Side-chain substitutions in a nanobody directed at a Chloroflexota cupin domain

The target is a cupin type-2 domain-containing protein from Chloroflexota: MKVFHLPESVKFDQHRPHAEPLHVDKMGRVLLFGLRPGQTVAEHSAPSSPVYIVVLSGKGIFTGGDGIEHVLGPGAMLVINPDESHAIRALEDALTFVAILHGSPWS

The starting binder is a nanobody (VHH): QVQLVESGGGLVRTGGSLRLSCAASGSDSSIFYVKWYRQAPGLQREWIATIVNEEFTKYASSVEGRFTGSRENEETVYLYLNNLEPEDTAVYYCEVELVFQWRHYWGQGTQVTVSS

A model of the two together, with the target as the first chain:
Amino acid sequence: MKVFHLPESVKFDQHRPHAEPLHVDKMGRVLLFGLRPGQTVAEHSAPSSPVYIVVLSGKGIFTGGDGIEHVLGPGAMLVINPDESHAIRALEDALTFVAILHGSPWS
Amino acid sequence: QVQLVESGGGLVRTGGSLRLSCAASGSDSSIFYVKWYRQAPGLQREWIATIVNEEFTKYASSVEGRFTGSRENEETVYLYLNNLEPEDTAVYYCEVELVFQWRHYWGQGTQVTVSS
Repeated sequence: MKVFHLPESVKFDQHRPHAEPLHVDKMGRVLLFGLRPGQTVAEHSAPSSPVYIVVLSGKGIFTGGDGIEHVLGPGAMLVINPDESHAIRALEDALTFVAILHGSPWS
Repeated sequence: QVQLVESGGGLVRTGGSLRLSCAASGSDSSIFYVKWYRQAPGLQREWIATIVNEEFTKYASSVEGRFTGSRENEETVYLYLNNLEPEDTAVYYCEVELVFQWRHYWGQGTQVTVSS
């Protein structure tokens, strides 16, 4: 059993979003994201994997495949469908969230 | 849009060392992992290492203890080749998965030649 104290482990990059692998195994990966104010994750999708997101701190705009913008903050959880296009933008505060994906670098 | 460049190959004597580089450029070019492969003439391509970060690495038994991967930053990963032997002569390839696109890209390969 691994225990993480979030968001105290969050790392940020000055120029782009940072994704920190907290856990990686043959069944999937758990990532901790840090976005400085105004940083974006451009529209993309995860092939053959859902993405489970829990927002930890700050607020961001999360946009799914239908193009509807959701302003989400701490305690929000969302499920992005496999292959669903999505984008993320941090607002005035740093945005931090956990993302869980299927798929493994060990396979 | 995304460009993956391998470098650092060359000619080295037995027992020597090289540092291979796998670098991504272009928008949203943050590397999630690098897998290193090598292919000697007439042989099948062999997986040799997977590098996510310092905590999450894995090596083939044929290179464990001699080869070490490290991440320089979000766009560049190194593979240090130490105590090289003639049997390590091959073209070395990196395969990357980028964060956010979750797509896979291959380099063109870099030649490593180990002389006796």

The site spans target strands carrying His18 to Val24, Arg29, Leu31, Phe33, Val41, Leu101 and His102, and loops around Arg16, Ala42 to Ser49 and Pro105 to Ser107. Numbering is sequential along each chain and follows no antibody scheme. Every structure and binding outcome here is a computational prediction, not a measurement. Each variant is compared with the parent sequence, the best design up to that point, and its substitutions are kept only where stated.

Variant 1. When F32L, F100Y and W102F are applied, binding is predicted to weaken greatly. In CDR1, Leu32 keeps the target's Arg29 and Leu31 but loses Pro21. In CDR3, Tyr100 retains target Val41 and a backbone hydrogen bond to His44 but leaves Pro17 and Phe33, while Phe102 trades target Leu31 for His44. Reduced nonpolar packing is a plausible cause.

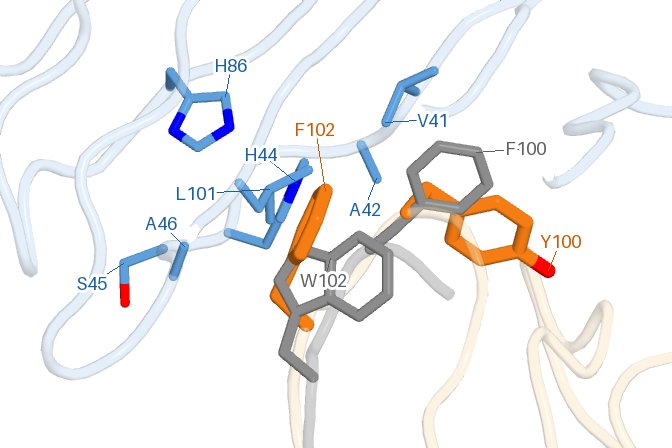
W102F and F100Y near target Val41, His44, Ala46 and Leu101, with old side chains gray, new ones orange and target residues blue. Here and below, any dashes link polar atoms that lie close in one sampled model; a bond that most other predictions lack is treated as absent in the text.

Variant 2. Y33R with T57I brings a gain in predicted binding. Arg33 in CDR1 lies against the target's Pro105, as tyrosine did, and CDR2 position 57 still only grazes target Trp106. Nearby, binder Lys35 moves its hydrogen bond from the backbone of Pro105 to that of Ser107, and binder Phe32 shifts from Pro21 to Pro105. The benefit may therefore be indirect. This variant becomes the parent sequence.

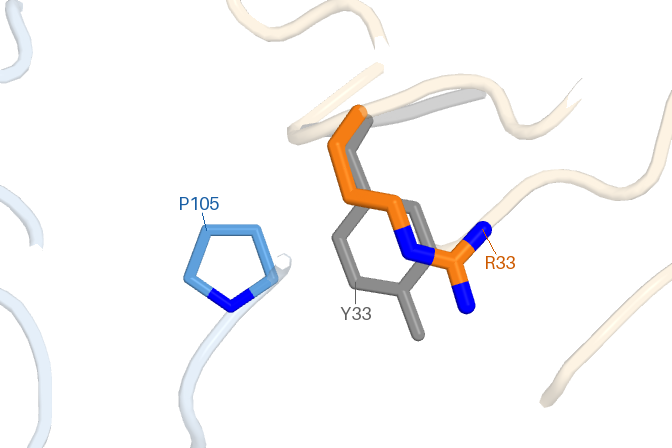
Y33R beside target Pro105.

Variant 3. The CDR1 substitutions D28L and S29A lower the modelled affinity. Asp28 has no stable target contact, and Leu28 merely brushes the target's Arg16, Pro17 and Ala42. Ala29 forms a backbone hydrogen bond to Arg16, which serine only skimmed. These small additions do not explain the decline.

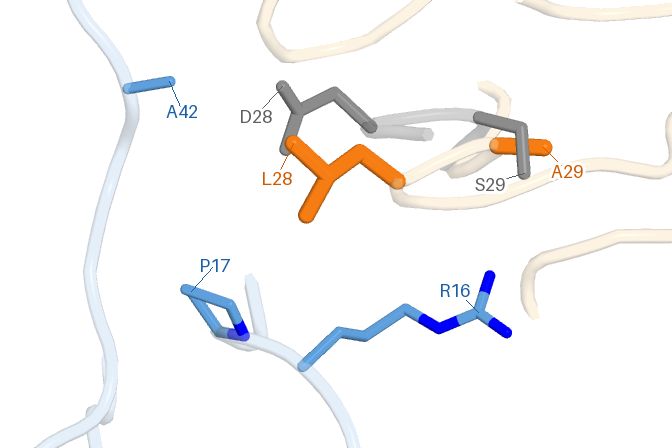
D28L and S29A near target Arg16, Pro17 and Ala42.

Variant 4. For F56Y with K58I, both in CDR2, predicted affinity is sharply down. Phe56 covers the target's Pro21 to Val24 and Trp106. Tyr56 adds hydrogen bonds to target Lys2 and the Leu22 backbone but gives up packing on Pro21 and Leu22. Ile58 meets Trp106 as lysine did. The new polar bonds may be poor compensation for the lost nonpolar contact.

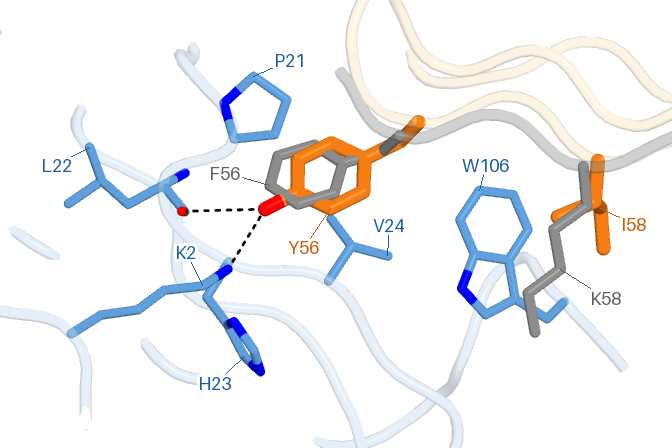
F56Y and K58I with target Lys2, Pro21 to Val24 and Trp106.

Variant 5. S29Q, T50M and N53I are expected to leave the binder far less able to bind. The model cannot place this variant reliably, so its contacts are unknown. In the parent sequence, binder Ser29 and Asn53 are peripheral, whereas Thr50 in CDR2 rests against the target's Pro105 and Trp106. A longer side chain may fit poorly there.

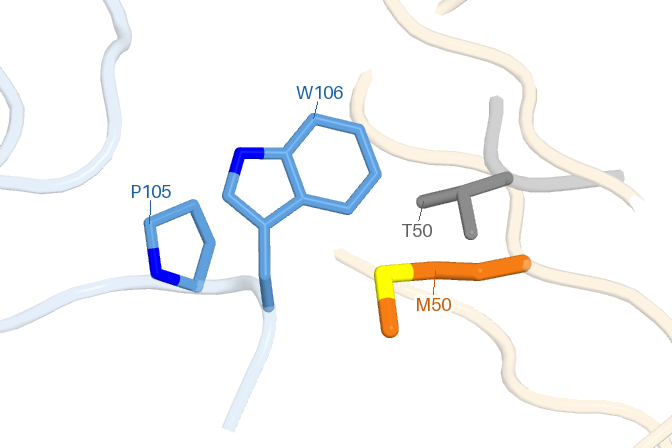
T50M near target Pro105 and Trp106.

Variant 6. With S29Q, R33L and F100H in place, binding should weaken markedly. Gln29 stays marginal, and Leu33 still meets the target's Pro105. His100 keeps the phenylalanine's contacts and adds target His44. However, binder Phe32 and Val52 lose Pro105, and the Lys35 hydrogen bond reverts to its backbone. That rearrangement, or a more polar ring against target Phe33 and Val41, could account for the loss.

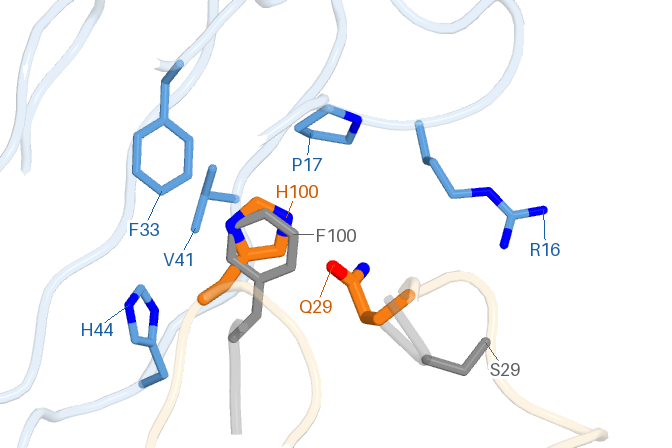
F100H and S29Q with target Arg16, Pro17, Phe33, Val41 and His44.

Variant 7. Combining D28L, S30D and W102Q yields a predicted gain. Leu28 now sits against the target's Ala42 and His44, and Asp30 turns a glancing contact into a salt bridge with target Arg16. Gln102 keeps target Ala46 and exchanges the tryptophan's packing on Pro47, Ser49 and Leu101 for hydrogen bonds to the backbones of Ser49 and His102. An amide suits such backbone partners, although no single substitution can be credited. All three enter the parent sequence.

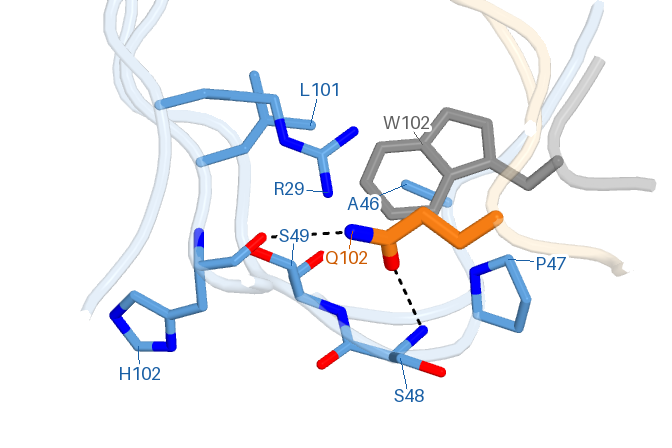
W102Q among target Ala46 to Ser49, Leu101 and His102.

Variant 8. L28I, V34A and Q102I severely compromise computed affinity. Ile28 keeps the target's Ala42 but loses His44, and CDR1 position 34 has no stable target contact before or after. Ile102 touches target Ala46 and Pro47, but its side chain cannot hydrogen-bond, and both bonds to the target backbone disappear. Their loss probably contributes.

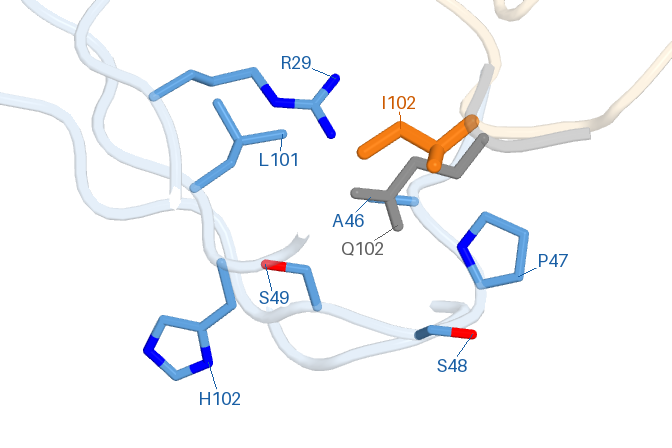
Q102I among target Ala46 to Ser49, Leu101 and His102.

Variant 9. With S29G, D30E and F32L, predicted affinity falls steeply. No dependable binding arrangement emerges. In the parent sequence, Asp30 pairs with the target's Arg16, and Phe32 bridges target Val24, Arg29, Leu31 and Pro105. Glutamate preserves charge but changes reach, leucine offers less surface than the ring, and glycine may loosen CDR1; any of these could matter.

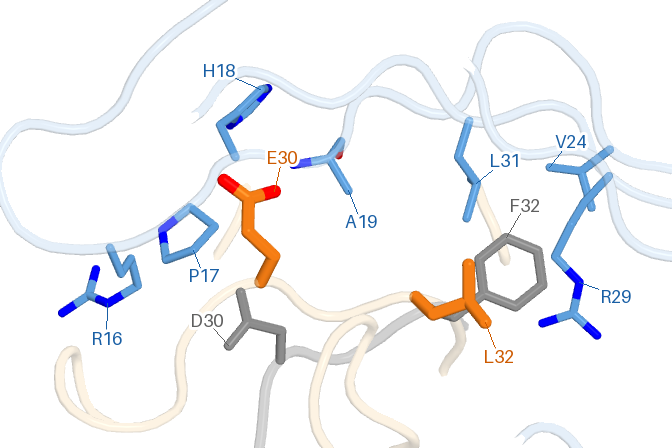
F32L and D30E near target Arg16, Val24, Arg29 and Leu31.

Variant 10. The S29L, F32Q and F56Q variant is expected to be a much poorer binder. Again the model finds no trustworthy complex. Binder Ser29 contributes little contact, but the two phenylalanines cover a largely nonpolar target surface including Pro21, Val24, Leu31, Pro105 and Trp106. Flexible, polar glutamines are probably ill suited to it.

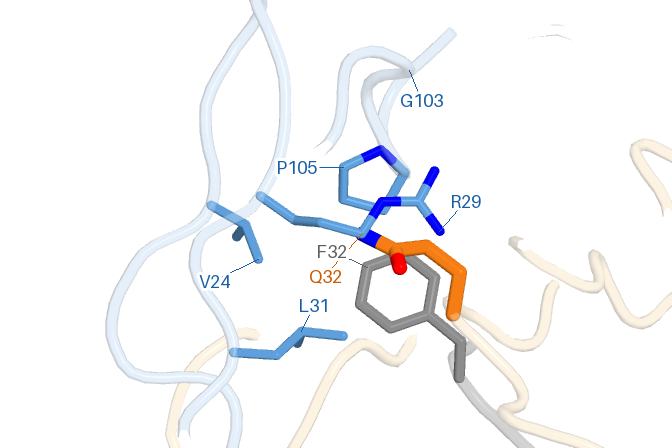
F32Q laid onto the parent sequence's pose, near target Val24, Arg29, Leu31 and Pro105.

Variant 11. When L28I, S29W and T50L are applied, binding is predicted to weaken substantially. Ile28 leaves the target's Ala42 and His44, while Trp29 reaches Val41 and Leu50 adds Pro105 to its Trp106 contact. Binder Arg33 and Lys35 gain hydrogen bonds to the target backbone, but Phe32 loses target Leu31 and Phe56 loses Pro21 and Leu22. The added bulk may displace both rings.

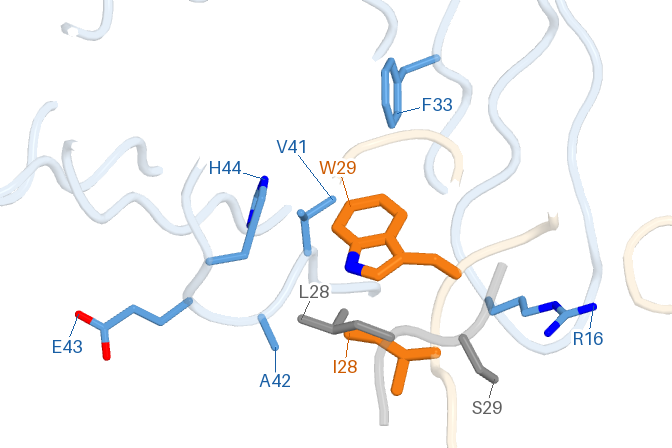
S29W and L28I near target Arg16, Val41, Ala42 and His44.

Variant 12. S29A, E55R and Q101T together give a gain in modelled binding. Ala29 grazes the target's Arg16, as serine did. In CDR2, Arg55 lightly touches target Pro21 and Leu22, where glutamate had no stable contact. In CDR3, Thr101 skims target His44 to Pro47, where glutamine brushed only Ser45. Such faint contacts leave the improvement unexplained. This variant is the new parent sequence.

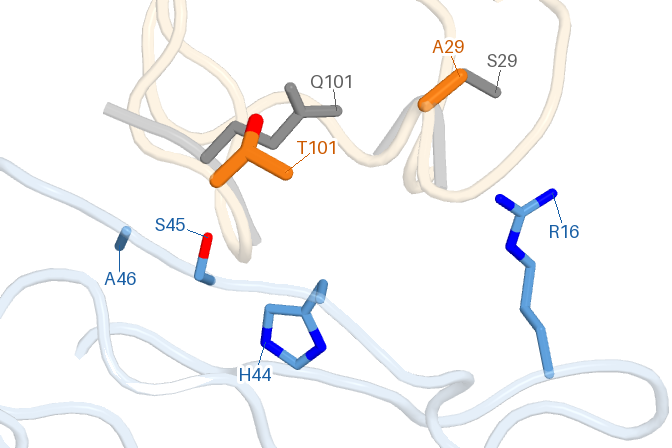
Q101T and S29A near target Arg16 and His44 to Ala46.

Variant 13. The CDR1 substitutions L28F, R33S and K35R reduce predicted affinity. Phe28 adds the target's Ala42 to its His44 contact, but the short Ser33 scarcely reaches Pro105. Arg35 hydrogen-bonds to the backbones of target Ser104 and Pro105 in place of Ser107, and binder Gln102 loses its bond to target His102. These losses may outweigh the extra packing.

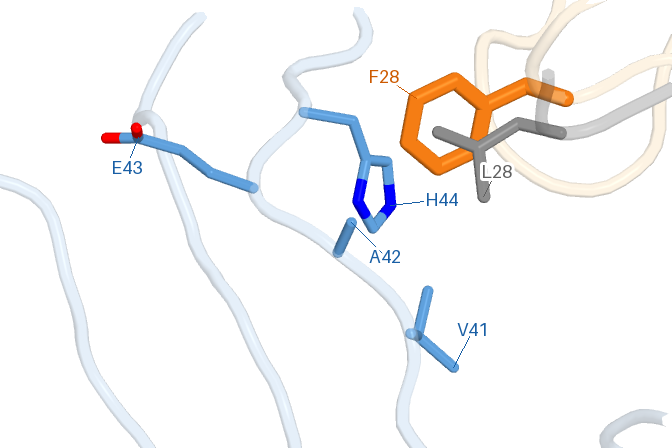
L28F beside target Val41 to His44.

Variant 14. For L28D, D30E and F56Y, computed affinity is down by a wide margin. Asp28 touches the target's Ala42 instead of His44. Glu30 hydrogen-bonds to the target's Ala19 backbone and forfeits the Arg16 salt bridge, suggesting that charge alone is insufficient. Tyr56 repeats the exchange of packing for hydrogen bonds seen in variant 4, again alongside other substitutions.

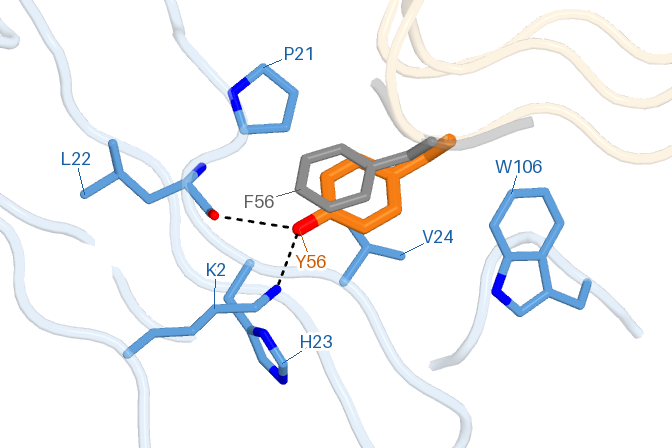
F56Y with target Lys2, Pro21 to Val24 and Trp106.

Variant 15. F56L, K58T and F100S are expected to make the binder far less able to bind. Its placement is too uncertain for contacts to be assigned. All three side chains shrink: in the parent sequence, Phe56 and Lys58 share the target's Trp106, and Phe100 covers target Phe33, Val41 and His44. Thinning both patches together probably leaves too little to anchor the nanobody.

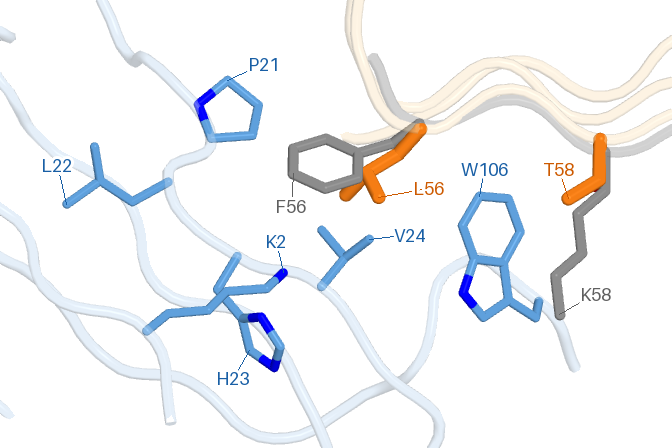
F56L and K58T laid onto the parent sequence's pose, near target Pro21 to Val24 and Trp106.

Variant 16. When K58F and E97D are applied, binding should weaken greatly. Phe58 adds the target's Val24 to its Trp106 contact, but the shorter Asp97 in CDR3 loses the salt bridge to target Arg29. The binder shifts, bringing its Arg33 near that like charge and breaking the Asp30 salt bridge with target Arg16. Disrupted charge pairing is a likely contributor.

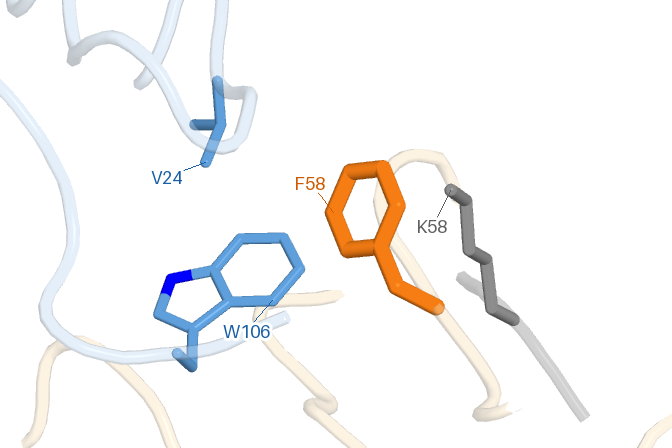
K58F near target Val24 and Trp106.

The best design overall is variant 12: QVQLVESGGGLVRTGGSLRLSCAASGSLADIFRVKWYRQAPGLQREWIATIVNERFIKYASSVEGRFTGSRENEETVYLYLNNLEPEDTAVYYCEVELVFTQRHYWGQGTQVTVSS

It carries D28L, S29A, S30D, Y33R, E55R, T57I, Q101T and W102Q. It is predicted to bind far better than the starting nanobody, and its interface is modelled with confidence.

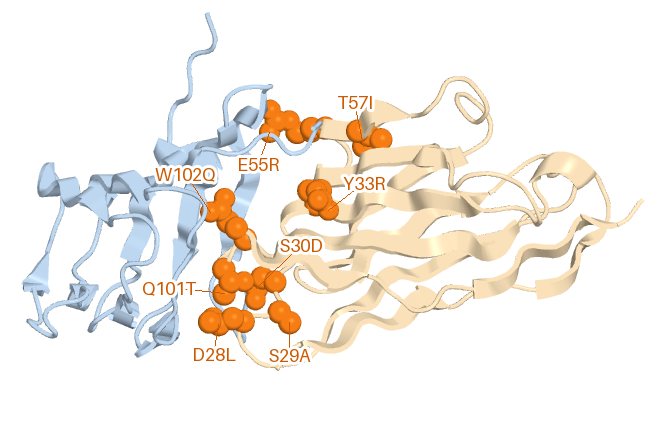
The final complex, with the target pale blue, the binder pale orange and side chains that differ from the start as orange spheres.

Because substitutions always come in groups, the preferences at single positions are inferences. The predictions favor phenylalanine at three binder positions: 32 against target Val24, Arg29, Leu31 and Pro105; 56 along Pro21 to Val24 and Trp106; and 100 against Phe33, Val41 and His44. Every variant replacing one of these rings fares far worse, even with tyrosine or histidine.

Around that core, the predictions favor acids of matched length, with Asp30 reaching target Arg16 and Glu97 reaching target Arg29. Framework Glu75 also pairs with Arg16. Binder Lys35 and Gln102 supply hydrogen bonds to the target backbone at Ser107 and His102. Leu28 suits target His44, Arg33 and Val52 lie on Pro105, and Thr50 and Lys58 meet Trp106. The changes to avoid, on these predictions, are added bulk at binder positions 29 and 50, altered length in the acids at 30 and 97, and any trade of aromatic packing for extra hydrogen bonds at position 56.